# A nanobody against a response regulatory domain

The surface this nanobody covers is a patch of helices, strands and connecting loops on the target, a response regulatory domain-containing protein. All structures and binding effects here are computed, and none has been measured.

Target sequence: MNLYILEDSVLIQNRLIRLVEEVPGMHVLGVASDMGSAYQALLGNDADALILDIQLADGNGLQLLKNIKQSKPGIKVVVLTNHVTEDNRLHAMRAGADGFLDKSTDFSLLQDYLLRWQQPDSNHQIN

Starting nanobody: QVQLVESGGGLVQAGDSLRLACAASGITFSSSSMGWFRQAPGKEREYIARILPGDDRTYYADSVKGRYTISRDNAKNTAYLQMNSLKPEDTANYYCAALVYEELEGYTNGKWYWGQGTQVTVSS

Predicted starting complex, target first:
């Protein structure tokens, strides 16, 4: 299962890479620090999943979520952000997010989402 | 031009061992993630093992854990899969794969490259 990361903090990027790589069958295709670069990479790669921060220097990551769900409707997306509001959660879930996690409290829950997506009976566990 | 060439497949008996090799060219091998996948007839391709660049950390699927060992030789640009205690259900076409990273302006992007496969057949 191939995963891409959109996160502007290098420290958080490195922590996310470590967490993802610990899950058997998960592979990090790369990281981007801005929405434009992430969109370009995602259109040109085989990512099955995306970790997405919505507070980015170049805009609101929810617009990317909407765009990428249209281009790759099977992609799994978990939003991981410090800006946890009910409004952001609702907008993310309506845009097709498969999870919404708080960076400060829910970091460990990320692996639980990844493990569920790799269920042995899933047609999407290949790669 | 990227090429991954598998070798070492064949017909063996249950309980036997085999060693697969994957010779890579056209990539920066030491900074690439190497992996092995397999596909049995009528089934989807299954992840089995990977070895990361740098510290050579290894990971295995539960179906092969304890029986298979992945390794790499950066001087020869070659990855290996040692398969022990083979079972008939291990019969498959085995694919070497490389995840090769490009660093671009402020981001990275990885691309998978695949070998053509080598057949392993385990008879009972």
């Amino acid at each position: 299962m191939n995963l891409y990361i959109l996160e502007d903090s290098v420290l958080i990027q490195n922590r996310l890479i470590r967490l993802v790589e610990e899950v058997p069958g998960m592979h990090v295709l790369g990281v981007a620090s801005d929405m434009g670069s992430a969109y370009q990479a995602l259109l040109g790669n085989d990512a099955d999943a995306l970790i997405l921060d919505i507070q980015l220097a170049d805009g609101n990551g929810l617009q990317l979520l909407k765009n990428i769900k249209q281009s790759k409707p099977g992609i799994k997306v978990v939003v991981l952000t410090n800006h946890v509001t009910e409004d952001n959660r609702l907008h993310a879930m309506r845009a097709g997010a498969d999870g919404f996690l708080d960076k400060s409290t829910d970091f460990s829950l990320l692996q639980d989402y990844l493990l569920r997506w790799q269920q042995p009976d899933s047609n999407h566990q290949i790669n | 031009q990227v090429q991954l060439v598998e070798s070492g497949g064949g017909l063996v008996q249950a309980g036997d061992s085999l060693r697969l090799a994957c010779a890579a060219s056209g990539i920066t091998f030491s900074s690439s993630s190497m992996g092995w996948f397999r596909q049995a007839p009528g089934k989807e391709r299954e992840y089995i093992a990977r070895i990361l660049p740098g510290d050579d950390r290894t990971y295995y699927a539960d179906s092969v854990k304890g029986r298979y060992t992945i390794s790499r030789d950066n001087a020869k640009n070659t990855a290996y899969l040692q398969m022990n205690s083979l079972k008939p259900e291990d019969t498959a076409n085995y694919y070497c794969a490389a995840l090769v990273y490009e660093e671009l302006e402020g981001y990275t992007n990885g691309k998978w490259y695949w070998g053509q496969g080598t057949q392993v057949t385990v008879s009972s």

Numbering runs sequentially along each chain rather than following an antibody scheme. Every substitution is in the nanobody, and each mutant is compared with the baseline, the best design so far. The first baseline is the starting nanobody, which the model cannot place reliably on the target.

## L52I and L99Q

What happens with a β-branched isoleucine in CDR2 and a polar glutamine in CDR3?

Result: Predicted binding is reduced. Neither baseline nor mutant has a dependable pose, so contacts cannot explain the loss or assign it to either substitution.

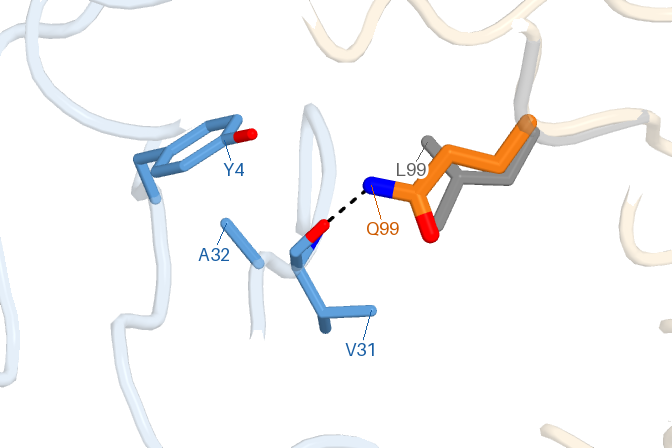
L99Q near target Y4, V31 and A32, with the old binder overlaid on the new pose; close-ups show old side chains gray, new ones orange and target residues blue. Dashes in these pictures mark polar contacts in a single prediction; only those that persist from model to model count as bonds in the text.

## L99N

How does the shorter amide, asparagine, fare at CDR3 position 99?

Result: Predicted affinity falls. The pose stays uncertain, leaving no contacts to interpret.

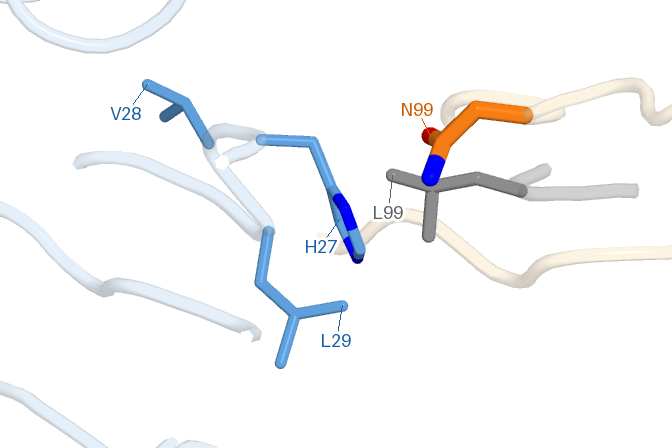
L99N with target H27, V28 and L29.

## T108I

What if CDR3 threonine 108 trades its hydroxyl for more hydrocarbon?

Result: Predicted binding is essentially unchanged, and the baseline stays. Contacts can now be described, however: I108 rests against target V31, and its backbone hydrogen-bonds to target Y4 and the V31 backbone.

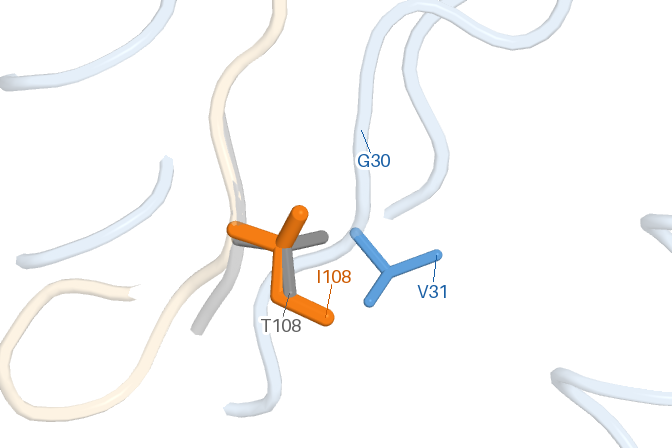
T108I with target G30 and V31.

## L52W

What does a bulky tryptophan do at CDR2 position 52?

Result: This mutant is expected to be a weaker binder. With no reliable placement before or after, the cause is unclear.

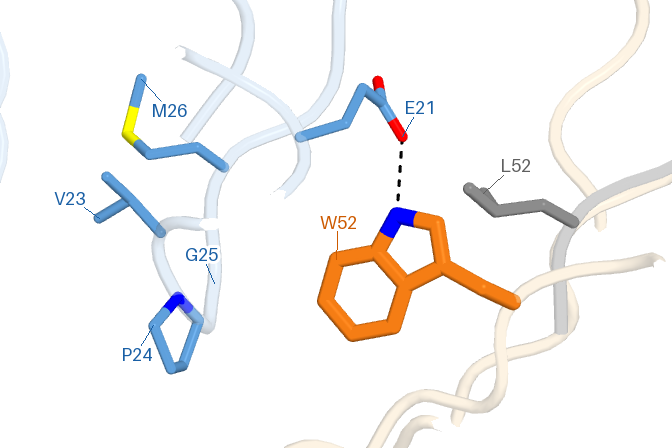
L52W with target E21, P24 and M26.

## G110I

How does CDR3 respond when glycine 110 becomes isoleucine?

Result: The substitution is predicted to be damaging. Isoleucine restricts the backbone more than glycine, but the unsettled poses offer no evidence on the cause.

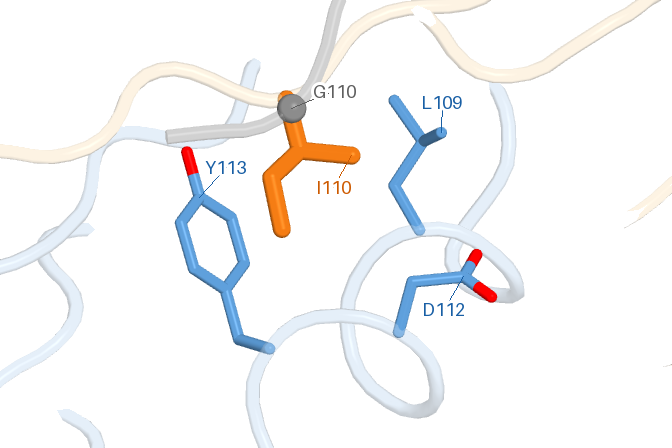
G110I near target L109, D112 and Y113, with the old binder overlaid on the new pose.

## Y59W

What comes of enlarging the aromatic ring at CDR2 position 59?

Result: The mutant is less likely to bind, by the model. Again, no trustworthy pose explains why.

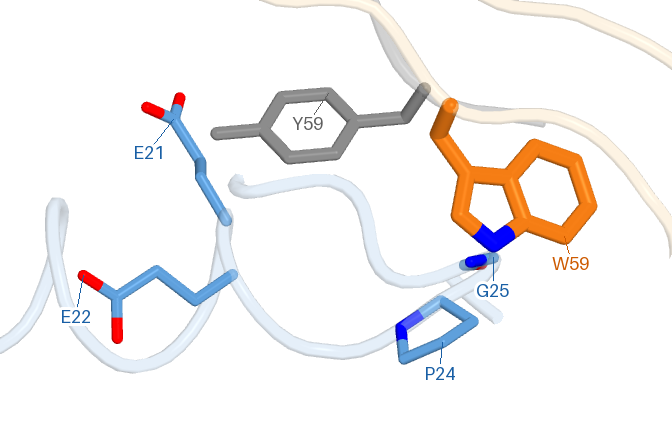
Y59W with target E21, E22 and P24.

## E103K and T108I

What if isoleucine 108 comes with a charge reversal in CDR3?

Result: Predicted binding is improved, and both substitutions enter the baseline. I108 makes the same contacts with target Y4 and V31 as before, while K103 has no consistent partner. Since T108I alone is neutral, E103K appears to make the difference, at least alongside it. A long-range attraction to this net acidic target is one possible reason.

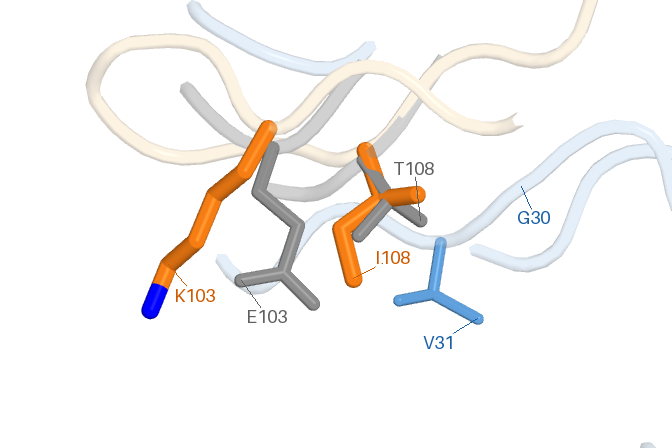
T108I and E103K, with target G30 and V31.

## Y101R

How does arginine compare with tyrosine at CDR3 position 101?

Result: Predicted affinity rises, and Y101R is carried forward. Arginine keeps tyrosine's hydrogen bond to the target V28 backbone and adds a salt bridge with target E21, probably gaining by serving both partners. Meanwhile, binder R50 loses its own bridge to E21, and binder I108 gains contact with target G30.

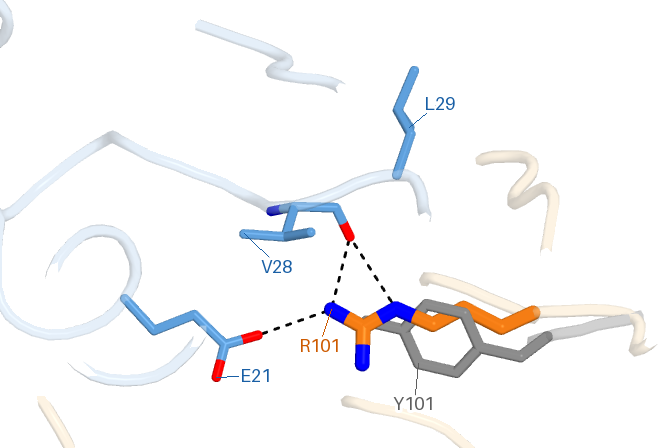
Y101R with target E21, V28 and L29.

## R50K

What changes when CDR2 position 50 carries its positive charge on lysine?

Result: Predicted binding is greatly improved, making this the baseline. Like arginine, K50 lies against target E21 and H27 and hydrogen-bonds to H27 and the backbones of E21 and M26. It also restores the salt bridge with E21. Lysine's compact tip may fit this pocket better than the broad guanidinium, letting both K50 and R101 engage the glutamate.

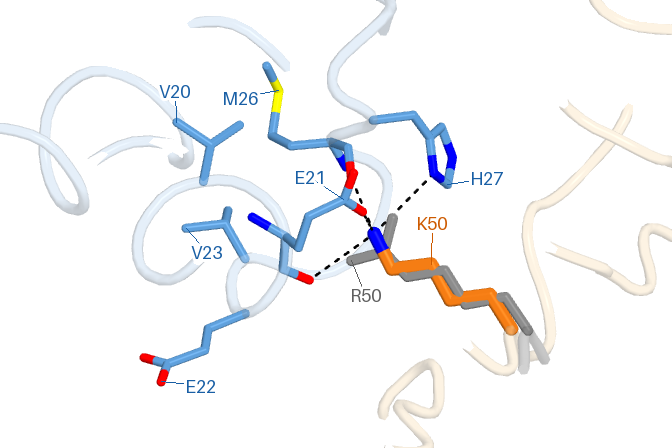
R50K with target E21, M26 and H27.

## G110S

What is the effect of a small polar side chain at CDR3 position 110?

Result: Predicted affinity falls sharply. Serine keeps glycine's backbone hydrogen bond with target L29 and adds another hydrogen bond and close contact there. However, binder R101 loses both its salt bridge to target E21 and its bond to the V28 backbone. Even a small side chain seems to disturb the loop, costing more than it adds.

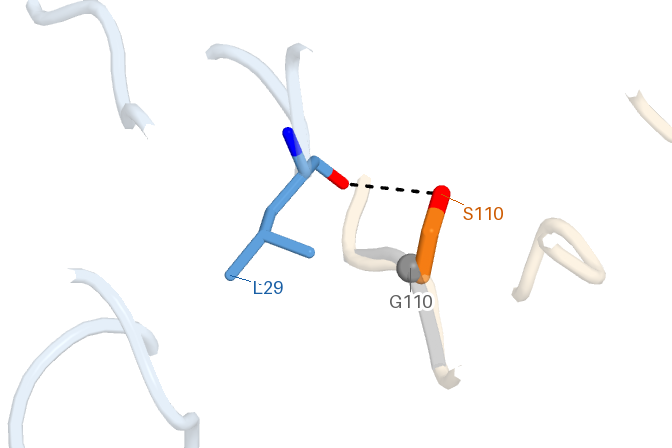
G110S with target L29.

## Y59R and Y107M

What follows from replacing two tyrosines, with arginine in CDR2 and methionine in CDR3?

Result: The mutant is expected to be a much weaker binder. Y59 lies across target E21 and E22, whereas R59 touches only E22, forming a salt bridge. Binder K50 also loses its hydrogen bond to the E21 backbone. M107 meets the same target residues as Y107, namely A32, S37 and A41, though perhaps less snugly. Either substitution could contribute.

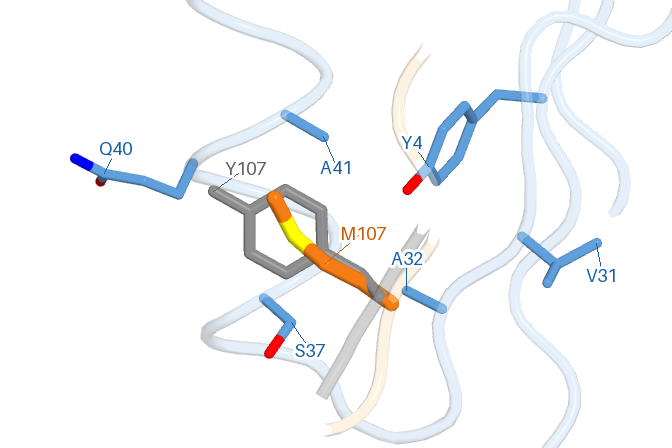
Y107M with target A32, S37 and A41.

## I108H

How does a polar ring behave at CDR3 position 108?

Result: Predicted binding is reduced. Histidine retains the backbone hydrogen bonds to target Y4 and V31 and still leans on V31, but loses isoleucine's contact with G30. An aliphatic side chain probably fits this nonpolar spot better.

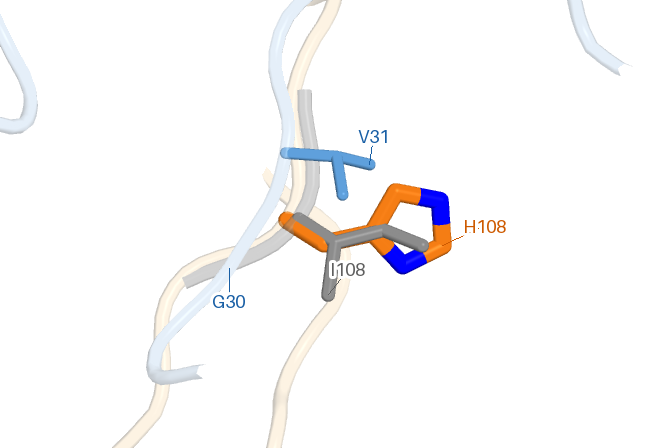
I108H with target G30 and V31.

## K50T

What happens when CDR2 position 50 becomes short and uncharged?

Result: The model makes this mutant less likely to bind. Threonine only grazes target H27, giving up lysine's salt bridge with E21 and hydrogen bonds to E21, M26 and H27. The position appears to need reach and charge.

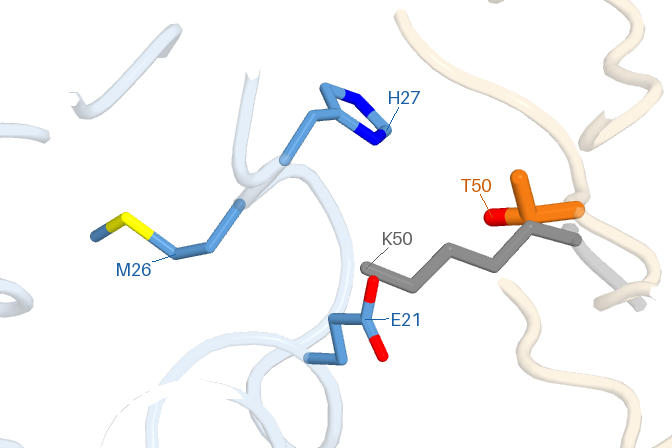
K50T with target E21, M26 and H27.

## G106L and G110D

What if two CDR3 glycines become leucine and aspartate?

Result: The pair is predicted to be severely damaging, and the model can no longer settle on a pose. In the baseline, G106 brushes target A32, S33, D34 and S37, while G110 bonds to the L29 backbone. Crowding or lost flexibility is plausible at either position.

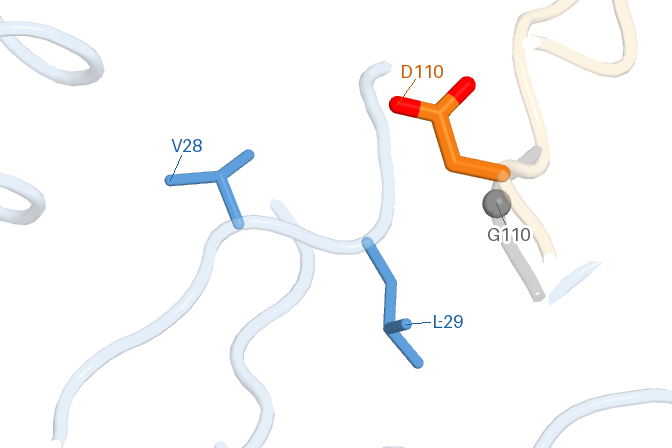
G110D with target V28 and L29.

## N109Y and G110V

How do tyrosine and valine fare side by side in CDR3?

Result: Predicted affinity drops steeply, and the placement becomes unreliable. In the baseline, N109 sits against target A41 and hydrogen-bonds to N45, next to G110's bond with L29. The loss fits the other replacements of G110, although N109Y may share responsibility.

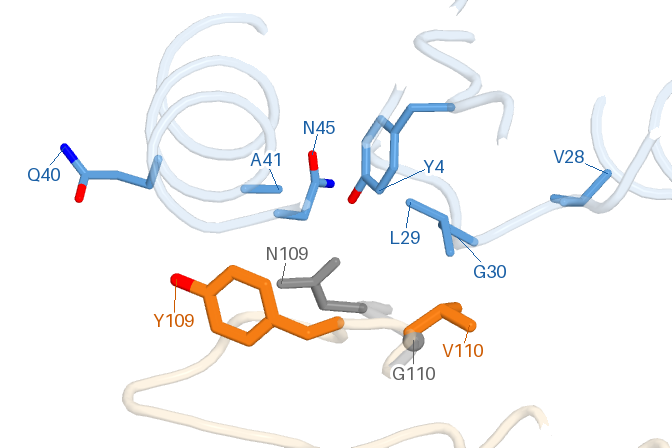
N109Y and G110V near target L29, A41 and N45, with the mutant overlaid on the earlier pose.

## Y59K and E105D

What about lysine at CDR2 position 59 with a shorter acid in CDR3?

Result: A weaker binder is expected. K59 and binder R57 both gain salt bridges to target E22, but tyrosine's contact with E21 disappears, as does K50's bond to the E21 backbone. D105, like E105, only skims target S37. The echo of Y59R suggests that bridges to E22 cannot replace the tyrosine, though neither substitution is tested alone.

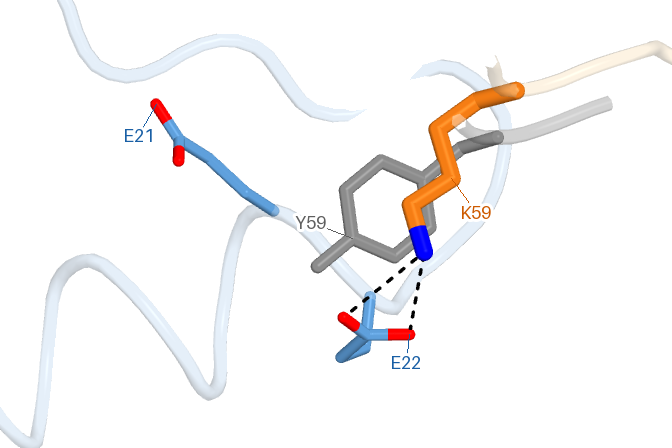
Y59K with target E21 and E22.

## What this target wants

The best design carries R50K, Y101R, E103K and T108I. It has a confidently modelled interface and is predicted to bind far better than the start.

Final nanobody: QVQLVESGGGLVQAGDSLRLACAASGITFSSSSMGWFRQAPGKEREYIAKILPGDDRTYYADSVKGRYTISRDNAKNTAYLQMNSLKPEDTANYYCAALVREKLEGYINGKWYWGQGTQVTVSS

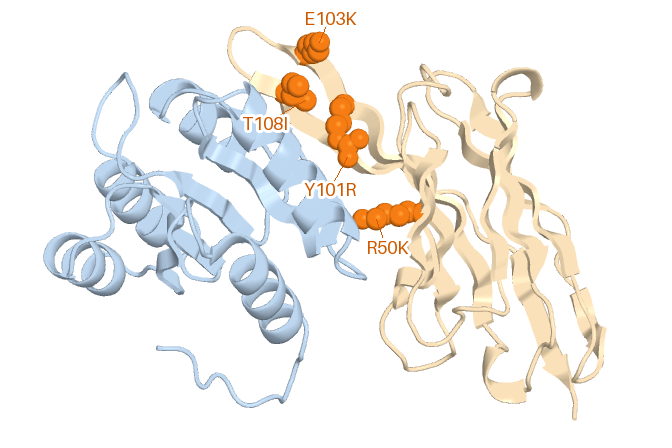
The final complex, target pale blue and binder pale orange, with side chains that differ from the start as orange spheres.

The predictions favor two positive side chains at target E21: binder K50, which also bonds to M26 and H27, and binder R101, which also reaches the V28 backbone. Binder L52 and Y59 flank that glutamate. Lysine is favored at 103 despite lacking a steady contact.

Along the target's L29 to V31 stretch, the model favors backbone pairing, with aliphatic isoleucine at binder position 108 and glycine at 110. Binder Y107 and N109 cover the helix around target A41. Binder Y47 and W112 lie against target H27, though neither is varied.

The predictions argue against any side chain at 110, histidine at 108, a short neutral residue at 50 and, less certainly, a positive charge at 59. Extra hydrogen bonds or salt bridges are not expected to help when they come at the cost of the network around target E21.